# Antibody substitutions against a TIGR02647 family protein

Target, a TIGR02647 family protein: MSLTPELVAELEILALFNLDSSQEGLKIHQTAAPKAIAAAQRLFDKELITQNDGGYLTSLGRDAAQHVQTLLTILTVQETA

Starting antibody Fv: VH: QVQLQESGPGLVKPSETLSLTCTVSGFSISVGFWHWVRQAPGKGLEWLGVIYDIGQTNYNTPFTSRLTISVDTSKNQFSLKLSSVTAADTAVYYCARAHGGTFAHWGQGTLVTVSS VL: EIVLTQSPDFQSVTPKEKVTITCRASQSVYSSLHWYQQKPDQSPKLLIKHASTLQSGIPSRFSGSGSGTDFTLTINSLEAEDAATYYCQQNYGSIYTFGQGTKLEIK

Co-folded model of the target and the binder:
């Protein structure tokens, strides 16, 4: 498996969603980094979020975000040197 | 193979509610983004709104007070209600499924005429 | 609201000529711009997605280019069956919009 910069940017956005609230959305503003703007568009193309610049997680998007956030919790037990 | 078919009355009186149903076959309506688009005679395409798999909707600004899009998963259908219609609402109404923001699958369209 | 302005509104063309239709967005839509063909009494048909990707089943004489605010649909060597109205559409904004349309007729 190859973890490309494009996939990393998508995972970073999925990690930003608040999974404890279904009413809290996300917006990637047009002043954000170009890679974040493009990653939001790809997440929308994959039907993981409801709008091209964020919005809410779809059912599949919520499943993906849960896995990402769980994985990141597991992996970040290590301290940065 | 995804197929969409609009149904509903072709004639609606002014001030009443326009009501249409889109029947989806070959794909589950509980997945994806489901849209309504219309086209007045001799005019261009106008996006009306969308309903997402989570049940939330997003409507084009002029229609936010009059438009309701809903889904009936047991019938694999989604519907449009447009209240307080006038002659300006006369159009061919299309249902469509979007993927990646593009409409590759459209219904055949149904003409709705608003007239006394 | 992101306004899409197509040019020209109308064009009468001789078969086998090259046709270029432009679409200008009122603000950047990046590559979230798509092209459709609509023949009389038919539903729109997707031609080009994401500015330049040819939809499956569409003849290779159709191509798209551009990004940001300026986009072009090209029909290389026009055929009689290409007489139709063409629309651009964006989905970058939360409100989807279409261009006003470009009607092509065959001389």
């Amino acid at each position: 498996m190859s973890l490309t910069p494009e996939l990393v940017a998508e995972l970073e956005i999925l990690a930003l969603f608040n999974l404890d609230s279904s009413q809290e959305g996300l917006k990637i503003h047009q002043t954000a980094a170009p890679k974040a703007i493009a990653a939001a568009q790809r997440l929308f193309d994959k039907e993981l979020i409801t709008q091209n610049d964020g919005g809410y997680l779809t059912s599949l998007g919520r499943d993906a975000a849960q896995h990402v956030q769980t994985l990141l919790t597991i992996l970040t037990v290590q301290e940065t040197a | 193979q995804v197929q969409l078919q609009e149904s509903g009355p072709g004639l609606v009186k002014p001030s009443e509610t326009l009501s249409l149903t889109c029947t989806v076959s070959g794909f589950s309506i509980s997945v994806g983004f489901w849209h309504w688009v219309r086209q007045a005679p001799g005019k261009g395409l106008e996006w009306l709104g969308v309903i997402y798999d989570i049940g939330q909707t997003n409507y084009n600004t002029p229609f936010t007070s009059r438009l309701t899009i809903s889904v009936d998963t047991s019938k694999n259908q989604f519907s449009l209600k447009l209240s307080s219609v006038t002659a300006a609402d006369t159009a061919v109404y299309y249902c469509a499924r979007a993927h990646g923001g593009t409409f590759a699958h459209w219904g055949q369209g149904t003409l709705v005429t608003v007239s006394s | 609201e992101i306004v899409l302005t197509q040019s020209p509104d109308f064009q009468s063309v001789t078969p086998k000529e090259k046709v270029t239709i432009t679409c200008r967005a009122s603000q950047s839509v990046y590559s979230s711009l798509h092209w459709y063909q609509q023949k009389p009494d038919q539903s729109p048909k997707l031609l080009i997605k994401h500015a330049s990707t040819l939809q499956s089943g569409i003849p290779s004489r159709f191509s798209g280019s551009g990004s940001g605010t300026d986009f072009t649909l090209t029909i290389n060597s026009l055929e009689a069956e290409d007489a139709a109205t063409y629309y651009c559409q964006q989905n970058y904004g939360s409100i989807y919009t279409f261009g006003q349309g470009t009607k092509l007729e065959i001389k």

All structures and binding outcomes here were predicted, with no experimental measurements behind them.

## 1. Light-chain Ser94Thr

The first design placed threonine at light-chain position 94 in CDR-L3 (numbering runs sequentially along each chain), where serine had grazed target Gln51. The predicted effect was negative, so the starting antibody remained the parent sequence. No reliable pose emerged, leaving it unclear why an extra methyl group was unfavorable.

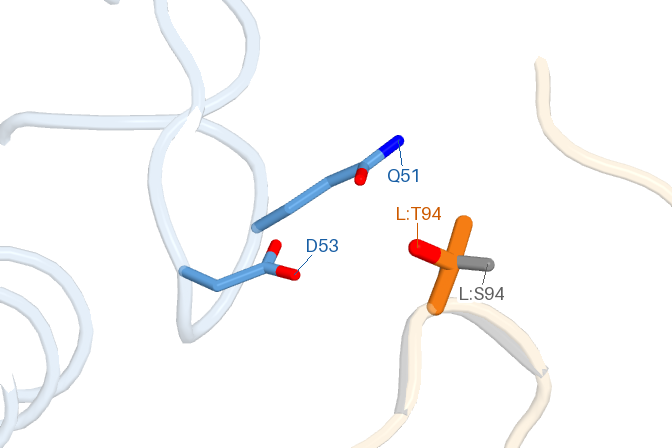
Light-chain Ser94Thr, overlaid on the earlier design's pose, with the old side chain gray, the new one orange, and target Gln51 and Asp53 blue. Throughout, dashed lines are the polar contacts of just the one model drawn; the discussion ignores those that don't recur across predictions.

## 2. Heavy-chain Ile54Val

Heavy-chain Ile54, which rested against target Thr58 from CDR-H2, was shortened to valine. This had a negative predicted effect and was not kept. The complex could not be modelled with confidence, but a side chain one carbon shorter may have fallen short of Thr58.

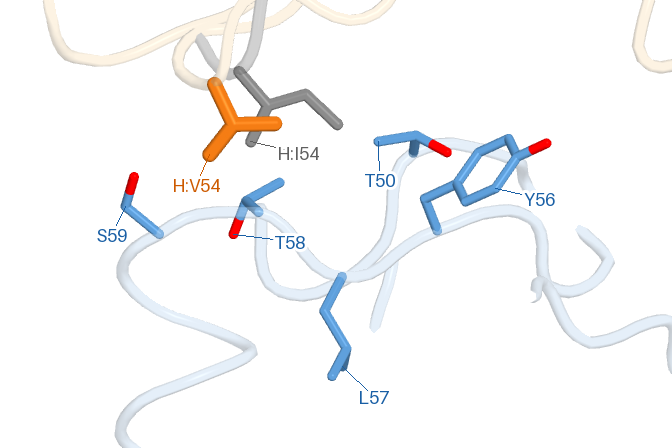
Heavy-chain Ile54Val beside target Thr50, Tyr56, Leu57, Thr58 and Ser59.

## 3. Heavy-chain Phe33Leu

Leucine replaced heavy-chain Phe33, a CDR-H1 residue whose ring lay against target Phe44, Thr50 and Thr58. The predicted effect was negative, and phenylalanine stayed. The antibody's placement became uncertain. Leucine is hydrophobic too, but perhaps could not span those residues as a flat ring did.

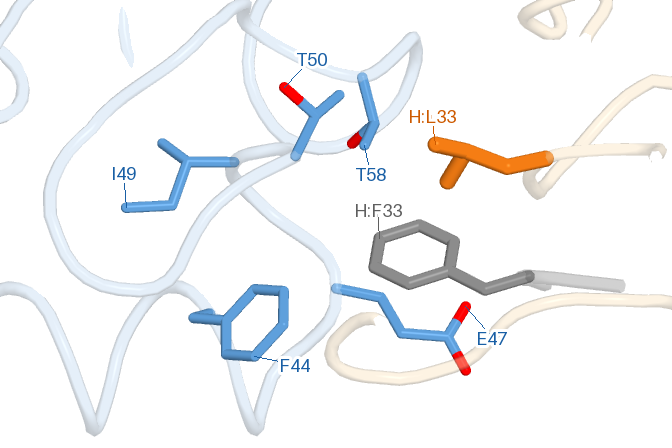
Heavy-chain Phe33Leu among target Phe44, Glu47, Ile49, Thr50 and Thr58.

## 4. Heavy-chain Phe33Trp

The same heavy-chain ring, in contact with target Phe44, Thr50 and Thr58, was enlarged to tryptophan. The substitution was dropped after a negative predicted effect. There was no dependable pose to inspect, though the result suggested that size and shape mattered as well as aromatic character.

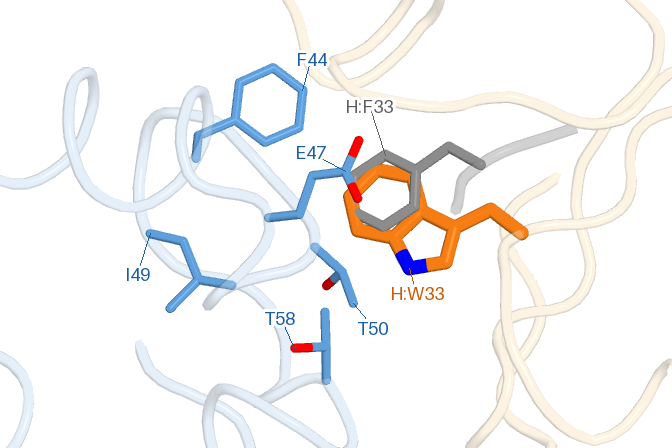
Heavy-chain Phe33Trp with target Phe44, Glu47, Ile49, Thr50 and Thr58.

## 5. Heavy-chain Ile54Gly

Glycine at heavy-chain position 54 removed the isoleucine side chain that had met target Thr58. The effect was predicted to be negative, leaving the parent sequence unchanged. No trustworthy pose was found. Lost packing and a more flexible CDR-H2 backbone were both plausible causes.

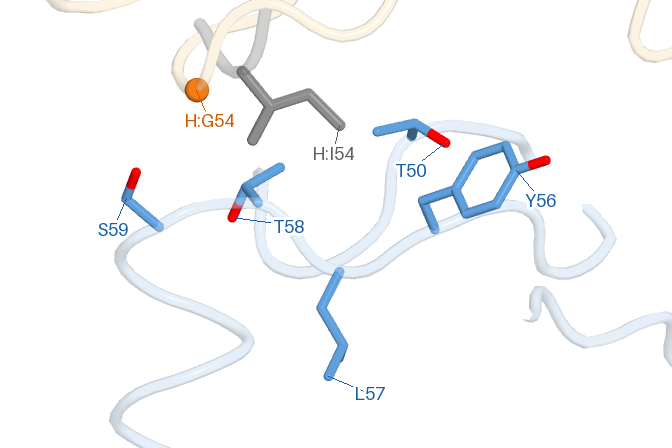
Heavy-chain Ile54Gly near target Thr50 and the stretch from Tyr56 to Ser59.

## 6. Heavy-chain Asn58Asp

Heavy-chain Asn58 in CDR-H2, in only marginal contact with target Gln51, became aspartate. The predicted effect was positive, and this design became the parent sequence.

Asp58 formed a hydrogen bond to Gln51, and light-chain Ser94 now packed against the same target residue. Aspartate is close to asparagine in size, but its charged carboxylate is a stronger hydrogen-bond acceptor, which probably suited the glutamine's amide.

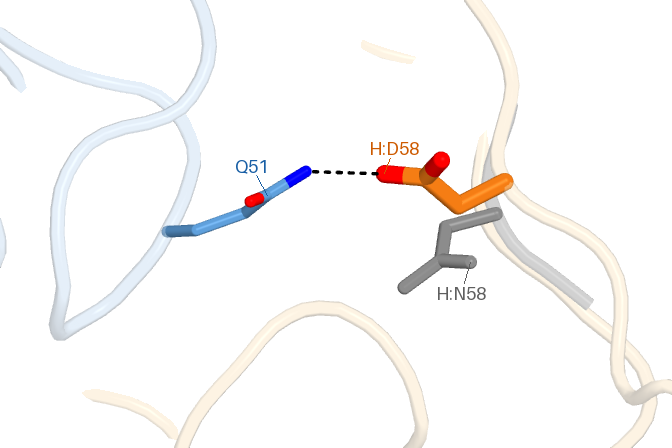
Heavy-chain Asn58Asp next to target Gln51.

## 7. Heavy-chain Ile54Gly with Asp58

With heavy-chain Asp58 in place, heavy-chain Ile54, still lying against target Thr58, was changed to glycine. A negative predicted effect followed, and isoleucine was retained. Glycine made no consistent target contact, and light-chain Tyr30 lost the packing against target Gln30 that it had in the parent sequence. Removing one support may have shifted the antibody more widely.

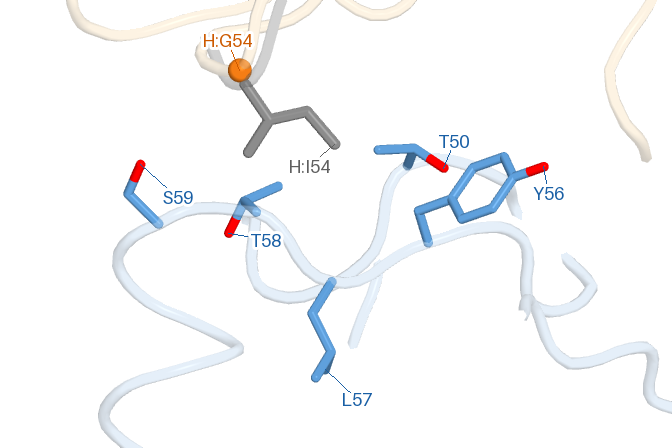
Heavy-chain Ile54Gly with target Thr50, Tyr56, Leu57, Thr58 and Ser59.

## 8. Heavy-chain Gln56Phe

Phenylalanine took the place of heavy-chain Gln56, a CDR-H2 residue that lightly brushed target Ser22 and Tyr56. The predicted effect was roughly neutral, and the parent sequence stood.

The new ring packed against target Tyr56. Meanwhile, target Gln30 lost a hydrogen bond from the backbone of light-chain Ser28, along with its packing against light-chain Tyr30 and Tyr92. The local gain and distant losses may have cancelled.

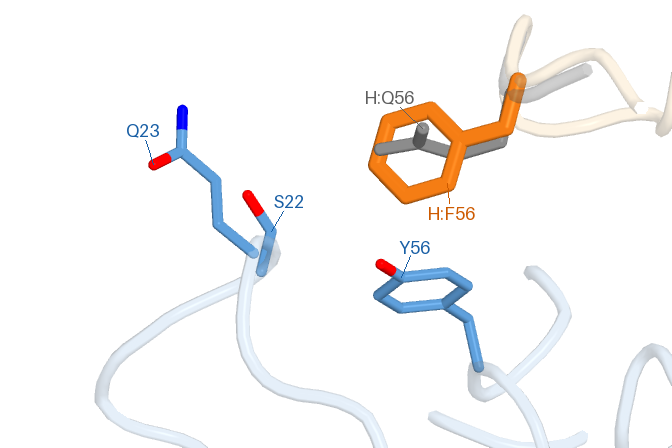
Heavy-chain Gln56Phe beside target Ser22, Gln23 and Tyr56.

## 9. Heavy-chain Phe33Met

Heavy-chain Phe33, which by now contacted target Glu47 as well as Phe44, Thr50 and Thr58, was exchanged for methionine. The predicted effect was strongly negative, and the design was set aside. Its binding arrangement was unresolved. A flexible side chain was probably a poor substitute for a rigid ring that fitted against four residues.

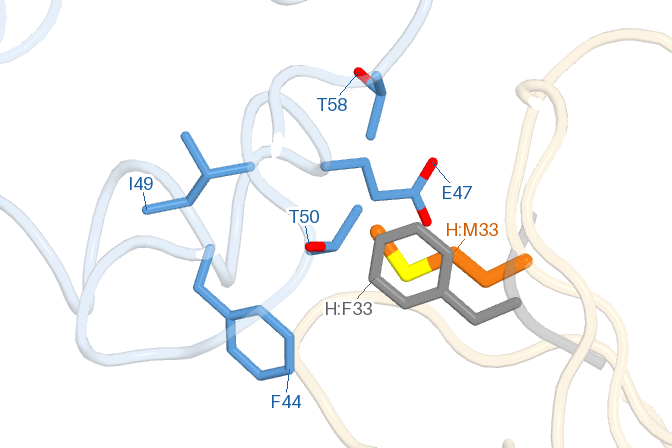
Heavy-chain Phe33Met among target Phe44, Glu47, Ile49, Thr50 and Thr58.

## 10. Light-chain Gly93Arg

Arginine was introduced at light-chain Gly93 in CDR-L3, which had skimmed target Gln51, Asn52 and Asp53. This substitution had a large negative predicted effect and was discarded. No reliable complex was obtained. Although target Asp53 offered an opposite charge, there may have been no room for arginine, or the loop may have needed backbone angles that favor glycine.

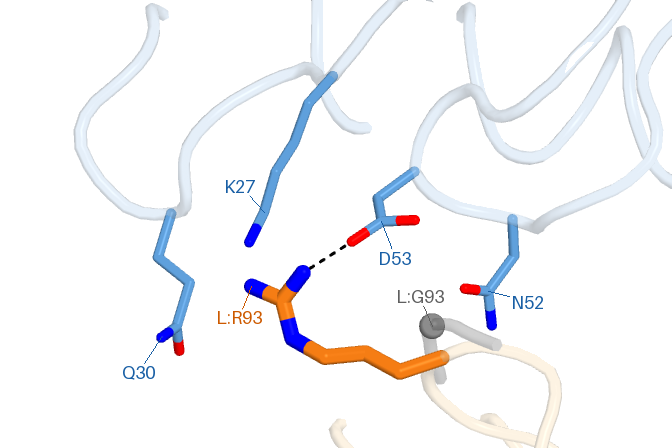
Light-chain Gly93Arg near target Lys27, Gln30, Asn52 and Asp53.

## 11. Heavy-chain Phe103Ile

Heavy-chain Phe103 in CDR-H3, which had no persistent contact with the target, became isoleucine. The effect was predicted to be positive, and Ile103 joined Asp58 in the parent sequence.

Isoleucine made no steady contact either, but the interface changed elsewhere. Heavy-chain Tyr52 gained a hydrogen bond to the backbone of target Thr50, and light-chain His50 gained packing and a hydrogen bond with target Asp45. Heavy-chain His99 lost both kinds of contact with target Glu47, and light-chain Ser28 lost its backbone hydrogen bond to target Gln30. The smaller residue may have let the loops settle differently, but these mixed changes did not clearly explain the benefit.

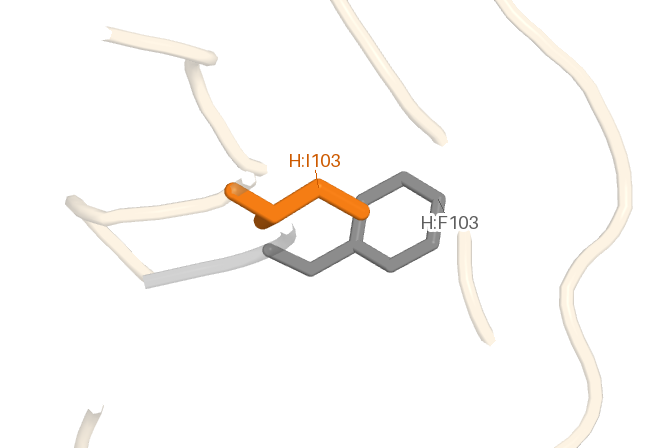
Heavy-chain Phe103Ile, with no target residue near enough to be drawn.

## 12. Heavy-chain Ile54Gly with Asp58 and Ile103

In the updated parent sequence, heavy-chain Ile54 still leaned on target Thr58 and was replaced by glycine. The predicted effect was strongly negative, so Ile54 remained. The design could not be confidently positioned on the target. The rearranged interface apparently still depended on this side chain.

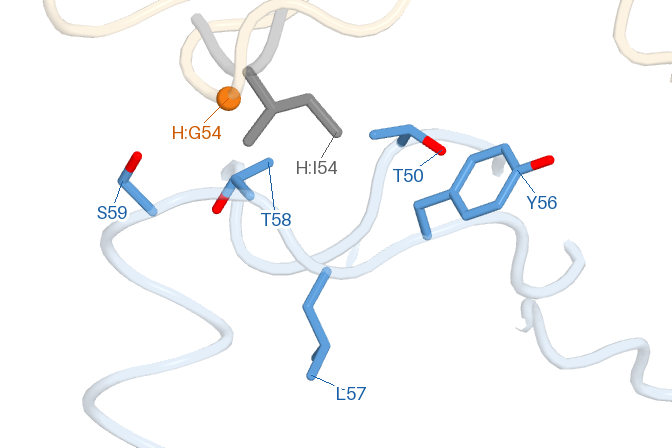
Heavy-chain Ile54Gly alongside target Thr50 and Tyr56 through Ser59.

## 13. Light-chain Ser32Gly

Light-chain Ser32 in CDR-L1, at this stage only faintly touching target Gln41 and Asn52, was reduced to glycine. The result was a large negative predicted effect, and serine was kept. No dependable pose emerged, and such slight contacts did not account for the size of the loss. Glycine may have loosened the loop.

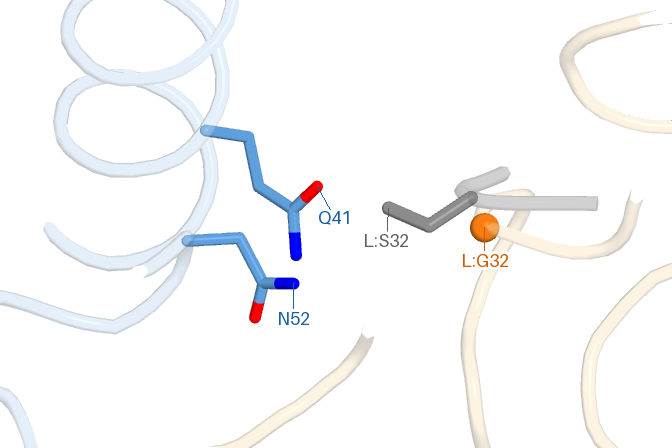
Light-chain Ser32Gly beside target Gln41 and Asn52.

## 14. Heavy-chain Ala98Leu

Heavy-chain Ala98 in CDR-H3, which just reached target Glu47, was extended to leucine. With a positive predicted effect, this substitution was carried into the parent sequence.

Leu98 packed against target Phe44. Target Glu47 gained hydrogen bonds from heavy-chain His99 and the backbone of heavy-chain Gly100, while heavy-chain Tyr52 lost its bond to the target Thr50 backbone. Leucine probably covered hydrophobic surface beyond alanine's reach and helped position CDR-H3 against the glutamate.

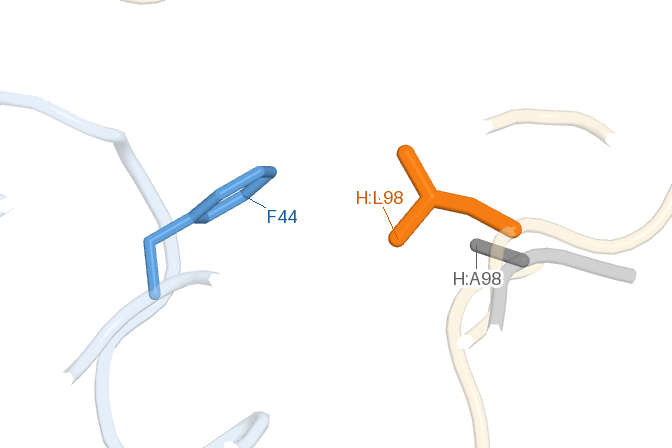
Heavy-chain Ala98Leu next to target Phe44.

## 15. Heavy-chain Phe33Trp with Asp58, Ile103 and Leu98

Tryptophan replaced heavy-chain Phe33, which sat against target Phe44, Glu47, Thr50 and Thr58. The predicted effect was negative, and the substitution was not adopted. Trp33 kept all four contacts and added target Ile49, so the contacts alone did not explain the result. The bulkier ring may have touched more surface while fitting less comfortably.

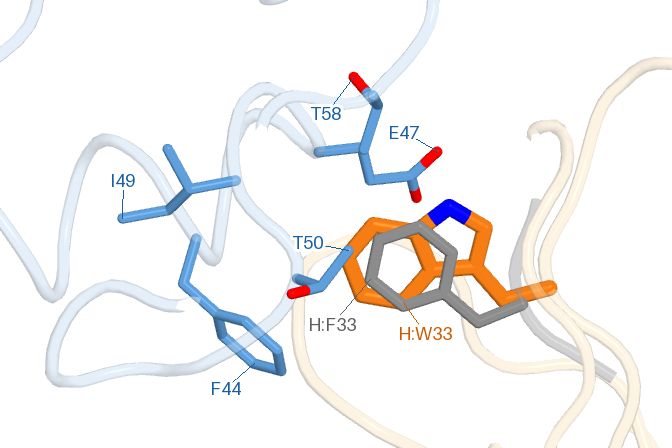
Heavy-chain Phe33Trp among target Phe44, Glu47, Ile49, Thr50 and Thr58.

## What the predictions favored

The best design combined heavy-chain Asn58Asp, Ala98Leu and Phe103Ile. Relative to the start, the predicted effect was strongly positive, and the interface was modelled with confidence.

Final sequence: VH: QVQLQESGPGLVKPSETLSLTCTVSGFSISVGFWHWVRQAPGKGLEWLGVIYDIGQTDYNTPFTSRLTISVDTSKNQFSLKLSSVTAADTAVYYCARLHGGTIAHWGQGTLVTVSS VL: EIVLTQSPDFQSVTPKEKVTITCRASQSVYSSLHWYQQKPDQSPKLLIKHASTLQSGIPSRFSGSGSGTDFTLTINSLEAEDAATYYCQQNYGSIYTFGQGTKLEIK

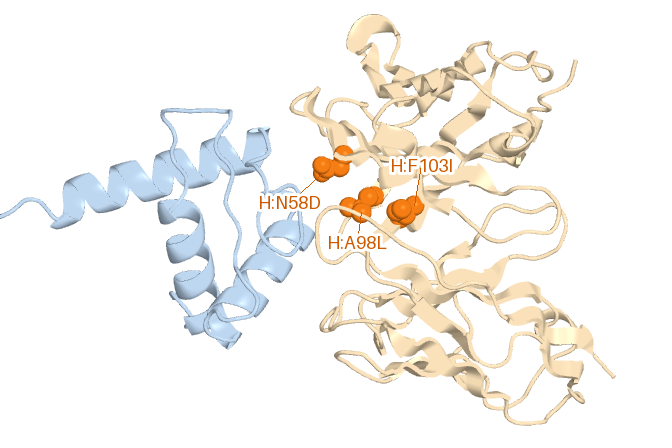
The final complex, with the target pale blue, the antibody pale orange, and the side chains that differ from the start as orange spheres.

The predictions favored closely fitted hydrophobic side chains over target Phe44, Thr50 and Thr58. On the heavy chain, that meant phenylalanine at 33 across the patch, isoleucine at 54 against Thr58 and leucine at 98 against Phe44, with Tyr52 resting on Thr50. Away from direct contact, isoleucine was preferred to phenylalanine at heavy-chain position 103.

Around this patch, the favored design supplied hydrogen-bond partners. Heavy-chain Asp58 paired with target Gln51, heavy-chain Asp53 with target Ser59, and heavy-chain His99 and Gly100 with target Glu47. Light-chain His50 bonded to target Asp45, and the light-chain Asn91 backbone to target Asn52. Of these, only position 58 was varied. Light-chain Tyr30 and Tyr92 added aromatic packing.

The predictions argued against leucine, methionine or tryptophan at heavy-chain position 33, and against shortening heavy-chain Ile54. They also favored keeping the small light-chain residues Ser32, Gly93 and Ser94, where sparse contact with the target did not mean freedom to substitute.